Q: The target is the bacterial UPF0235 protein G0Q06_12725: MSRRISVRVIPNAGRDQVVGLHDGVLKIKLQAVPEDGKANKALCELLAKHFGCLKRKVTIVAGEKSRNKVIEVPGEISLL

The starting antibody Fv, numbered sequentially along each chain, is: VH: EVQLVESGGGLVQPGGSLRLSCAASGFTISNYFIHWVRQAPGKGLEWVARISLYEGSTNYADSVKGRFTISADTSKNTAYLQMNSLRAEDTAVYYCARSDIYVGGYTFDYWGQGTLVTVSS VL: DIQMTQSPSSLSASVGDRVTITCRASQDFDGFAAWYQQKPGKAPKLLIYSNKLLQSGVPSRFSGSGSGTDFTLTISSLQPEDFATYYCQQTGILPPTFGQGTKVEIK

The two are predicted to dock like this:
Amino acid sequence: MSRRISVRVIPNAGRDQVVGLHDGVLKIKLQAVPEDGKANKALCELLAKHFGCLKRKVTIVAGEKSRNKVIEVPGEISLL
Amino acid sequence: EVQLVESGGGLVQPGGSLRLSCAASGFTISNYFIHWVRQAPGKGLEWVARISLYEGSTNYADSVKGRFTISADTSKNTAYLQMNSLRAEDTAVYYCARSDIYVGGYTFDYWGQGTLVTVSS
Amino acid sequence: DIQMTQSPSSLSASVGDRVTITCRASQDFDGFAAWYQQKPGKAPKLLIYSNKLLQSGVPSRFSGSGSGTDFTLTISSLQPEDFATYYCQQTGILPPTFGQGTKVEIK
């Protein structure tokens, strides 16, 4: 089964980083600018690496054009 | 199955105290935010308080700050709302609700059945 | 605090009707909205979260849309079990706040 997580992206950061969970939202810093889907691609790659799953298994299901997004990940991964 | 069961409601005089319990089953409360949300008779919904065991934090609505205290006991998988200095305007059904620490911000995916608190002379 | 204003406050409809309920935030809260259904004597039930995502077990006739300050719940073909009160909620900023509710009644 899959799971959904809420993410807030801070673009134009100095480095890609999973910052941590706060108030039900996983905060993410990305170097990528919020143009041409580059930030979204970088987000999915970072989260796949962070959770140890295939990149294609990490998808954005809401907020594609927003800093606030809902991400679908494989259900068997540990989120804590 | 996920369940939240509230208890401890009743009739109390103004200035009195009550303690509500929210017994959780089907999930571990340490992995979620637990909230209290109340509804006065015939009225809408008002968020009251939350506790996060993961973050080690609590937050309260301004209308109850200083009078209400939310707490939890992980060994009993139960959250509590201690209500002191009760006023007539605190009369409501009190719901316990959860939100996932990872999903949808303060989205309440499961609610208990509610417990009625009546504050009257 | 973010105020959520629902419209209309009540409506009468027949089975099979398309029903639309709107919700407006007093300012952009940089977050998502949720929608709940509540029947008399029962707790609210989550229908829609993150503006448009359907909660598990909720019929596909329910849909959500909108962003920013304006959000909409739509019931594409009203069923007898859908006569209830509906609440919107902003989920992004403490304190989480609800709309005043919309009562959907049988015509």

A: Every structure and outcome here is a computed view of the interface, and none is a laboratory measurement.

Q: What is the expected outcome of heavy-chain p.Phe33His/p.Tyr102Arg, with the starting design as the baseline?

A: Binding is likely impaired. In the baseline, Phe33 rests against target Asp23 and Gly24. Tyr102, in CDR-H3, pairs its backbone with target Ser6 and lays its ring against Leu21, Leu79 and Leu80. Arginine may suit those leucines poorly, but the mutant cannot be placed reliably, and either edit could be responsible.

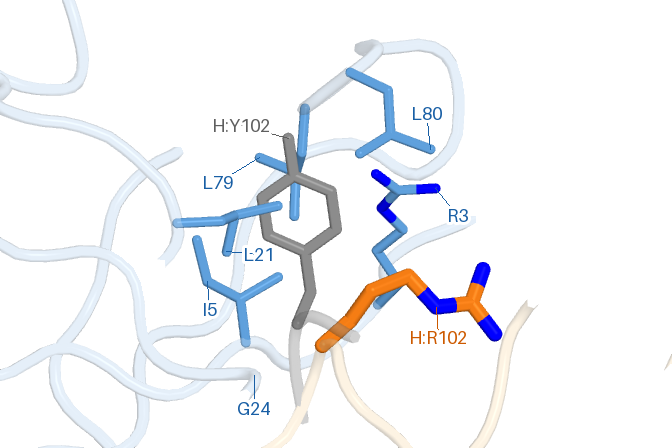
Heavy-chain p.Tyr102Arg near target Leu21, Leu79 and Leu80, with the old side chain gray, the new one orange and target residues blue. Each close-up shows one of several predicted models, with close polar atoms joined by dashes; only those that persist from model to model count as bonds in the text.

Q: Does heavy-chain p.Asp100Glu/p.Tyr102Glu strengthen, weaken or preserve binding?

A: It weakens it, by this prediction. Asp100 only grazes target Arg3 and Gly24, so putting a charge in place of Tyr102 beside the leucines is the more obvious suspect. That remains an inference, since the edits come together and the mutant's position is uncertain.

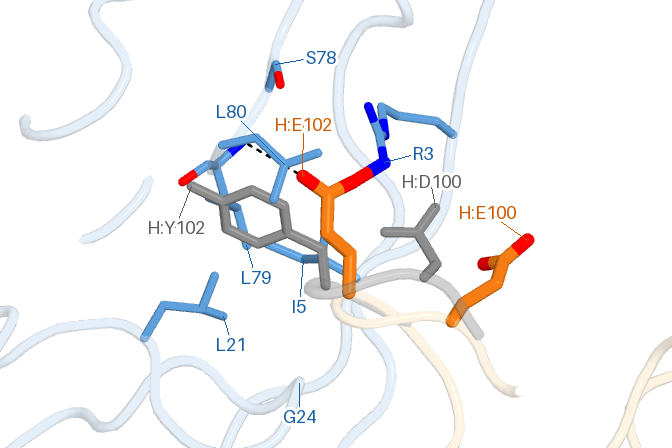
Heavy-chain p.Asp100Glu/p.Tyr102Glu with target Arg3, Leu21, Gly24, Leu79 and Leu80.

Q: Suppose light-chain p.Asp30Glu is introduced. What happens to binding?

A: Little change is predicted, and the baseline stays. The longer acid in CDR-L1 keeps the salt bridges to target Arg8 and Arg67 and the backbone hydrogen bond to Asn68. It loses the side-chain bond to Asn68, which seems dispensable here.

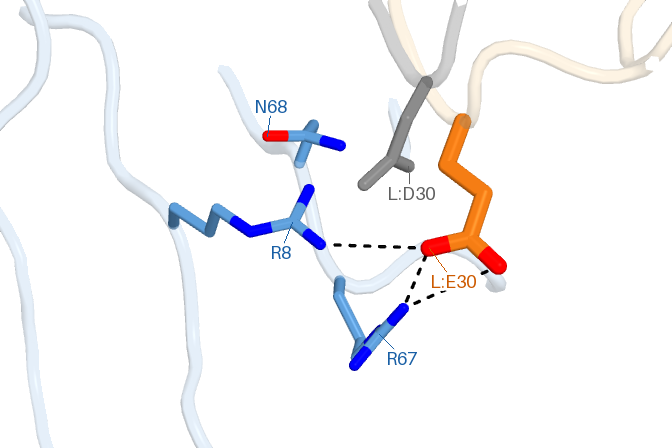
Light-chain p.Asp30Glu with target Arg8, Arg67 and Asn68.

Q: How is heavy-chain p.Ser57Thr/light-chain p.Gly31Val expected to compare?

A: Predicted binding improves, making this mutant the baseline. Heavy-chain position 57 has no stable contact before or after, and light-chain Val31 gives up glycine's faint touch on target Asn68. The neighbours change instead. Light-chain Asp30 trades its Arg8 salt bridge and side-chain bond to Asn68 for hydrogen bonds to target Ser66 and the Arg67 backbone, while light-chain Phe32 reaches target Gly63. Valine may restrict a loop that glycine leaves flexible, though neither edit is tested alone.

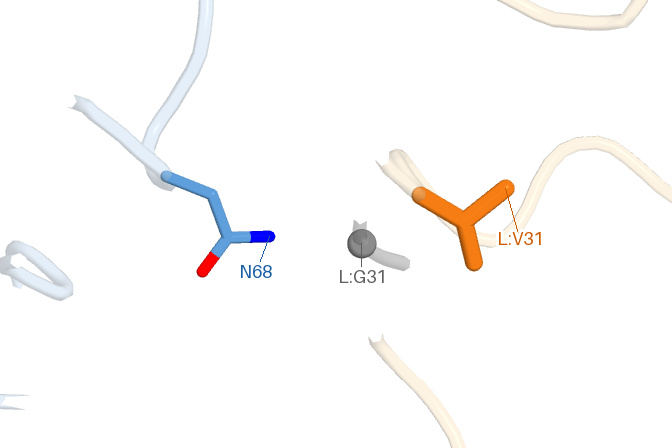
Light-chain p.Gly31Val beside target Asn68.

Q: What is your best estimate for heavy-chain p.Phe33Pro/light-chain p.Leu53Ile?

A: Predicted binding weakens sharply, and no dependable complex emerges. Proline removes the ring that meets target Asp23 and Gly24 and constrains the backbone. Isoleucine branches closer to the backbone than Leu53, which may spoil the fit against target Val61, Ala62 and Val70. Their effects cannot be separated.

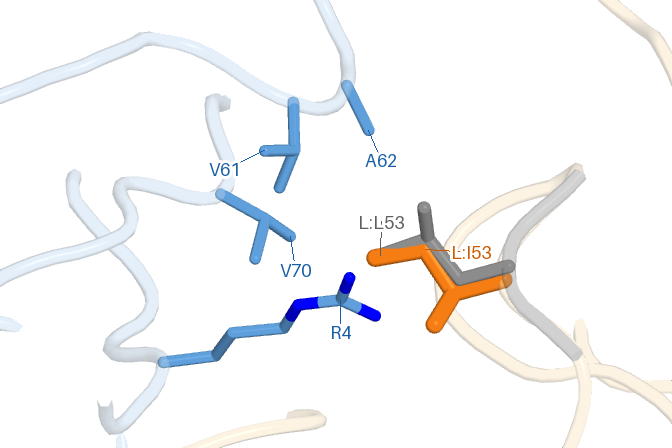
Light-chain p.Leu53Ile with target Val61, Ala62 and Val70.

Q: What happens if the binder carries heavy-chain p.Ile101Leu/p.Tyr102Lys?

A: Binding is expected to be much weaker. Ile101 only brushes target Leu21, Gly24, Val25 and Leu80, whereas Tyr102 covers the leucine patch and hydrogen-bonds to the backbone of target Leu79 and Leu80. Charge at 102 may again be unwelcome, but there is no trustworthy mutant structure to confirm it.

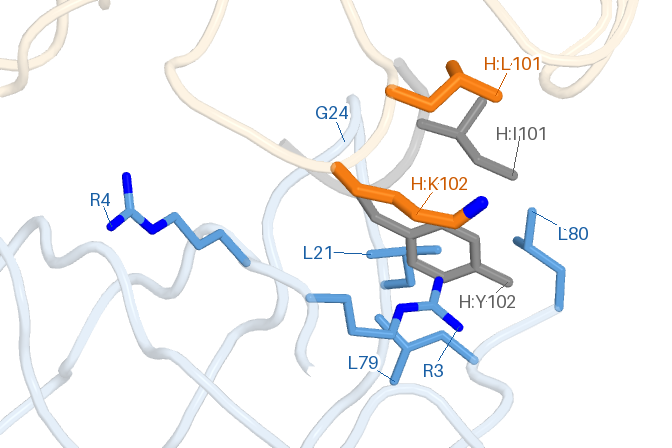
Heavy-chain p.Ile101Leu/p.Tyr102Lys with target Leu21, Gly24, Leu79 and Leu80.

Q: What is the expected outcome of heavy-chain p.Ile101Leu/light-chain p.Tyr49Trp?

A: Binding is predicted to be severely impaired, with the mutant's placement unresolved. Tyr49, a framework residue, hydrogen-bonds to target Arg4, and tryptophan is bulkier and lacks its hydroxyl. Although Ile101 makes only light contact, its edit also appears in the previous mutant, so altered CDR-H3 shape is another possible cause.

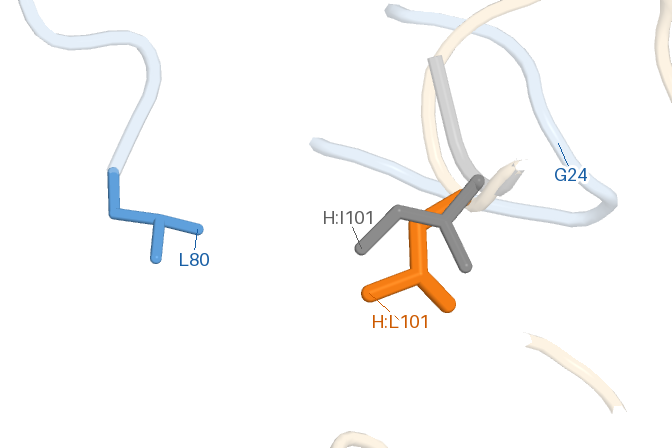
Heavy-chain p.Ile101Leu with target Gly24 and Leu80.

Q: Would heavy-chain p.Glu55Val strengthen, weaken or preserve binding?

A: It weakens it greatly, by this prediction, and leaves no convincing arrangement on the target. Glu55, in CDR-H2, hydrogen-bonds to the backbone of target Asp23 despite sitting near its negative charge. Valine removes the repulsion, but its side chain cannot hydrogen-bond. In this baseline, the polar contact seems worth more than the repulsion costs.

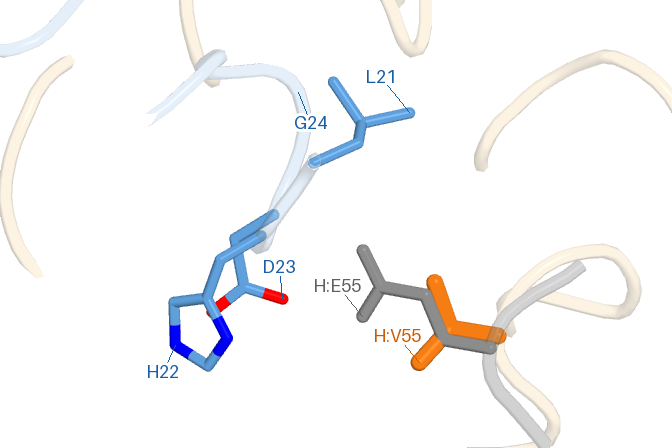
Heavy-chain p.Glu55Val with target His22, Asp23 and Gly24.

Q: Suppose the edits are heavy-chain p.Tyr106Asn/light-chain p.Asp30Ser. What follows?

A: A large loss of binding is predicted. Tyr106 hydrogen-bonds to target Asp23, and Asp30 to target Ser66, Arg67 and Asn68. The shorter replacements may fail to reach their partners, and serine also drops a charge beside target Arg67. The mutant's geometry is too uncertain to show which matters.

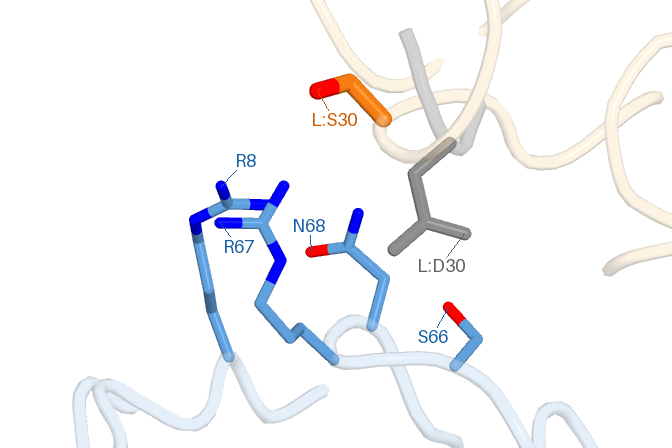
Light-chain p.Asp30Ser laid onto the baseline's pose, with target Arg8, Ser66, Arg67 and Asn68.

Q: How does heavy-chain p.Arg50Lys/p.Glu55Asn compare with the baseline?

A: Binding is expected to be impaired. Lys50 preserves arginine's salt bridge to target Asp23, and heavy-chain Val103 gains contact with target Ile5, but Asn55 loses the bond to the Asp23 backbone. This fits a useful role for glutamate's reach, although a cost from lysine cannot be excluded.

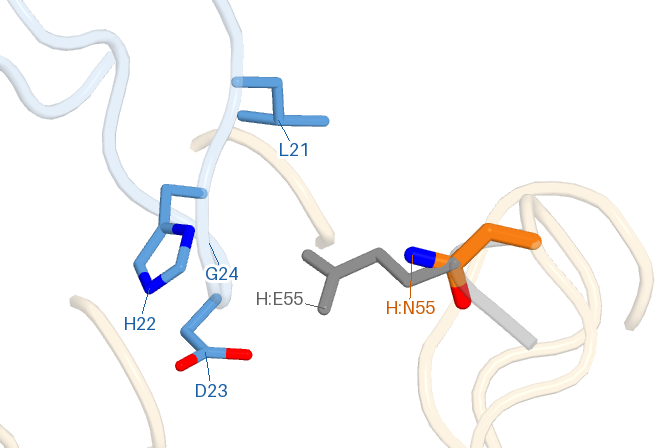
Heavy-chain p.Glu55Asn with target His22, Asp23 and Gly24.

Q: What is your estimate for heavy-chain p.Tyr102Ser?

A: Predicted binding strengthens greatly, and this mutant becomes the baseline. Ser102 gives up the leucine patch, sits against target Arg4 and still hydrogen-bonds to Ser6 through its backbone. Heavy-chain Ile101 now meets target Ile5 and pairs backbones with Ser6. Heavy-chain Glu55 gains a bond to the target's Gly24 backbone, while heavy-chain Val103 leaves target Arg4.

So the aromatic ring is not required. A small, neutral residue probably lets CDR-H3 settle along the target strand, which the longer, charged replacements may not allow.

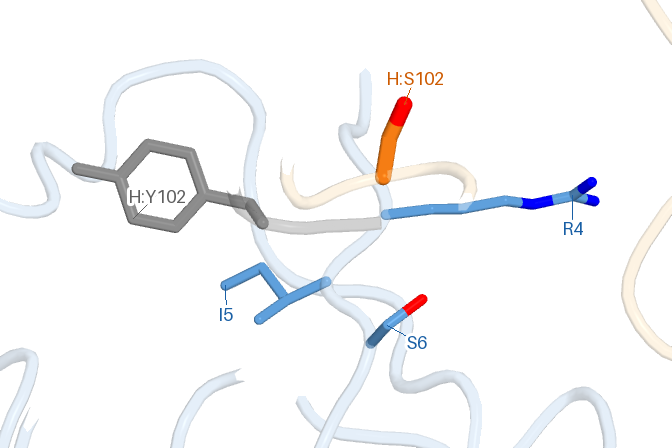
Heavy-chain p.Tyr102Ser, with the old binder laid onto the new pose beside target Arg4, Ile5 and Ser6.

Q: If light-chain p.Asp30Glu/p.Tyr49Thr is introduced, what happens?

A: Binding is expected to weaken. Glu30 forms salt bridges to target Arg8 and Arg67 in place of hydrogen bonds to Ser66 and the Arg67 backbone. Thr49 hardly reaches target Arg4 and loses tyrosine's hydrogen bond, although light-chain Leu53 now touches that arginine. Heavy-chain Ser102 also loses its bond to target Ser6. The lost hydrogen bonds apparently outweigh the new charge pairs.

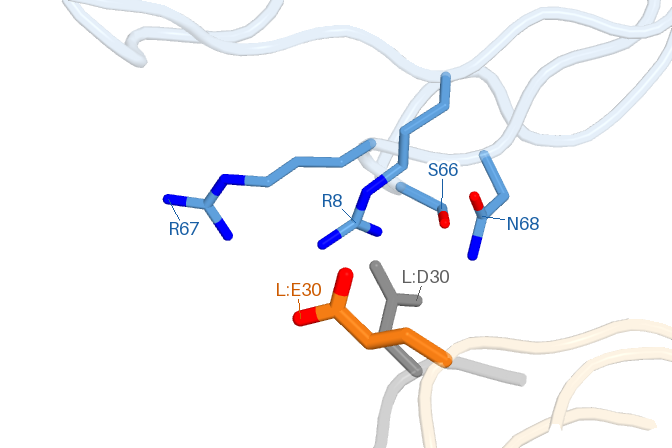
Light-chain p.Asp30Glu with target Arg8, Ser66, Arg67 and Asn68.

Q: What outcome is expected for heavy-chain p.Arg50Asn/p.Ser102Asp?

A: Modelled binding is heavily impaired. Neutral Asn50 loses the salt bridge to target Asp23. Asp102 finds a salt bridge to target Arg3 but abandons Arg4 and Ser6. Elsewhere, heavy-chain Tyr106 gains a bond to target Asp23, and light-chain Phe32 leaves target Ala62. Either the missing positive charge or the looser hold on the strand could explain the drop.

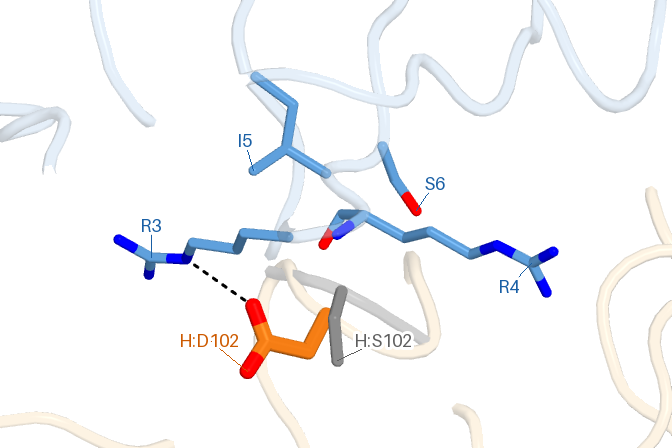
Heavy-chain p.Ser102Asp with target Arg3, Arg4, Ile5 and Ser6.

Q: Does heavy-chain p.Phe33Tyr/p.Ser102Pro strengthen, weaken or preserve binding?

A: It weakens it substantially, by this prediction, and no well-defined complex results. Ser102 binds target Ser6 through its backbone, so proline, rigid and lacking an amide hydrogen, is plausibly disruptive. Tyr33 also adds a hydroxyl to the ring beside target Asp23 and Gly24, and may share the blame.

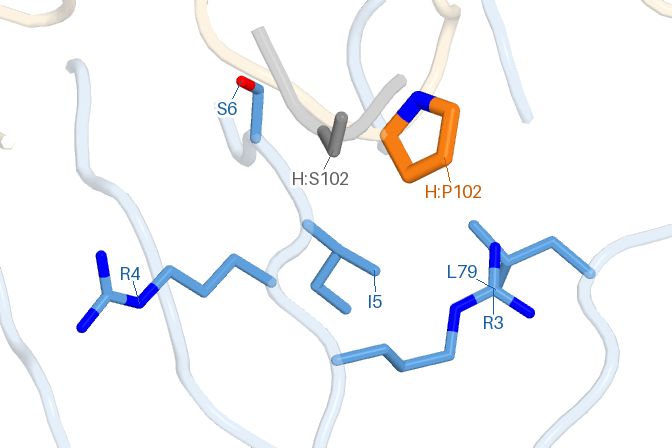
Heavy-chain p.Ser102Pro with target Arg4, Ile5 and Ser6.

Q: Suppose heavy-chain p.Asp100Gln/light-chain p.Phe32Pro is introduced. What happens to binding?

A: It is predicted to improve, and both edits join the baseline. Gln100, like aspartate, only skims target Gly24. Phe32 spreads across target Ala62, Gly63, Asn68, Lys69 and Val70, whereas Pro32 keeps just Asn68.

The gains lie in the heavy chain: Ser102 pairs backbones with target Ser6, Val103 does so with target Gly24, and Tyr106 bonds to target Asp23. Heavy-chain Glu55 loses its contacts with target His22 and Asp23, along with the repulsion. The binder may be reseating in favor of backbone pairing, but neither edit can be credited alone.

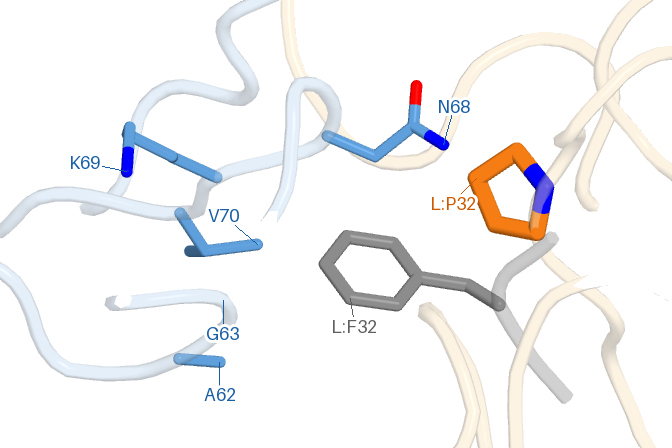
Light-chain p.Phe32Pro with target Ala62, Gly63, Asn68, Lys69 and Val70.

Q: How is light-chain p.Asp30Glu/p.Pro32Phe expected to compare?

A: Predicted binding is far poorer, so the baseline stays. There, Asp30 forms a salt bridge with target Arg67 and bonds through its backbone to Arg8 and Asn68, while Pro32 rests on Asn68. A longer acid and a restored ring may crowd this arrangement. Both residues are tolerated in earlier settings, however, and without a reliable placement the cause stays open.

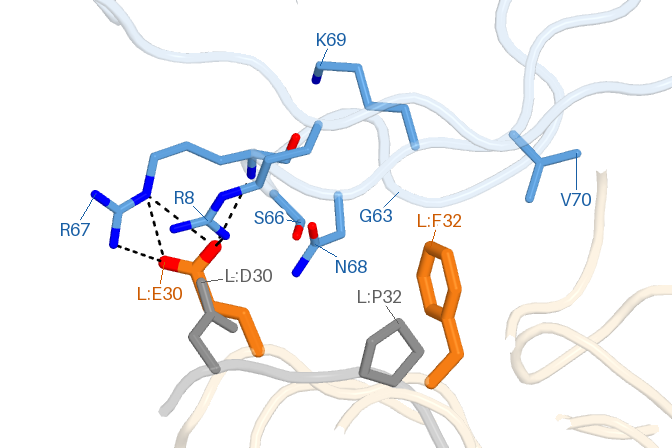
Light-chain p.Asp30Glu/p.Pro32Phe with target Arg8, Arg67, Asn68 and Val70.

Q: Which design is best overall?

A: The one carrying heavy-chain p.Ser57Thr/p.Asp100Gln/p.Tyr102Ser and light-chain p.Gly31Val/p.Phe32Pro. Its interface is modelled with confidence, and its predicted binding is far better than the starting design's. Its sequence is: VH: EVQLVESGGGLVQPGGSLRLSCAASGFTISNYFIHWVRQAPGKGLEWVARISLYEGTTNYADSVKGRFTISADTSKNTAYLQMNSLRAEDTAVYYCARSQISVGGYTFDYWGQGTLVTVSS VL: DIQMTQSPSSLSASVGDRVTITCRASQDFDVPAAWYQQKPGKAPKLLIYSNKLLQSGVPSRFSGSGSGTDFTLTISSLQPEDFATYYCQQTGILPPTFGQGTKVEIK

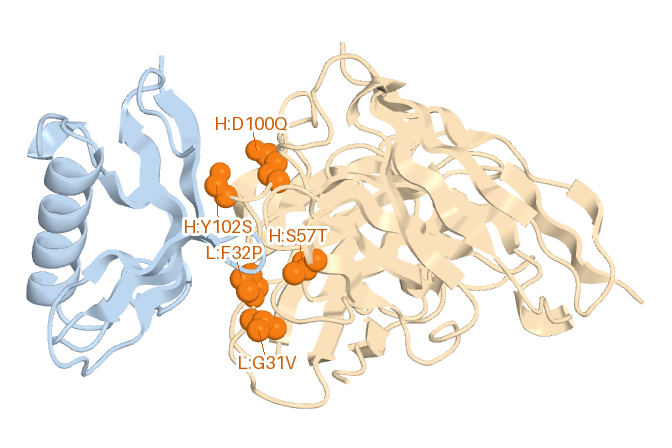
The whole final complex, with the target pale blue, the binder pale orange and side chains that differ from the start as orange spheres.

Q: What does this target want from a binder?

A: The predictions favor a CDR-H3 whose backbone can hydrogen-bond to the target: heavy-chain Ser102 and Gly104 to target Ser6, and heavy-chain Val103 and Gly105 to target Gly24. Small, neutral serine at 102 is the only improvement traced to a single edit. Aromatics serve nearby, with heavy-chain Tyr54 against target Leu21 and Leu80, and heavy-chain Tyr106 bonding to target Asp23.

On the light chain, they favor Asp30 beside target Arg67, in a loop with Val31 and compact Pro32, where the backbones of Phe29 and Asp30 reach target Arg8. Light-chain Tyr49 offers a hydroxyl to target Arg4, light-chain Lys52 leans on target Ala62, and light-chain Leu53 gives hydrophobic cover to target Ala62 and Val70.

They disfavor charge or proline at heavy-chain 102, and replacements of heavy-chain Phe33, Arg50, Ile101 and Tyr106 or light-chain Tyr49 and Leu53, though all that evidence comes from paired edits. Heavy-chain Glu55 looks worth keeping wherever it reaches the target backbone. Added salt bridges do not ensure better predicted binding, and side-chain packing can be worth giving up when backbone pairing improves.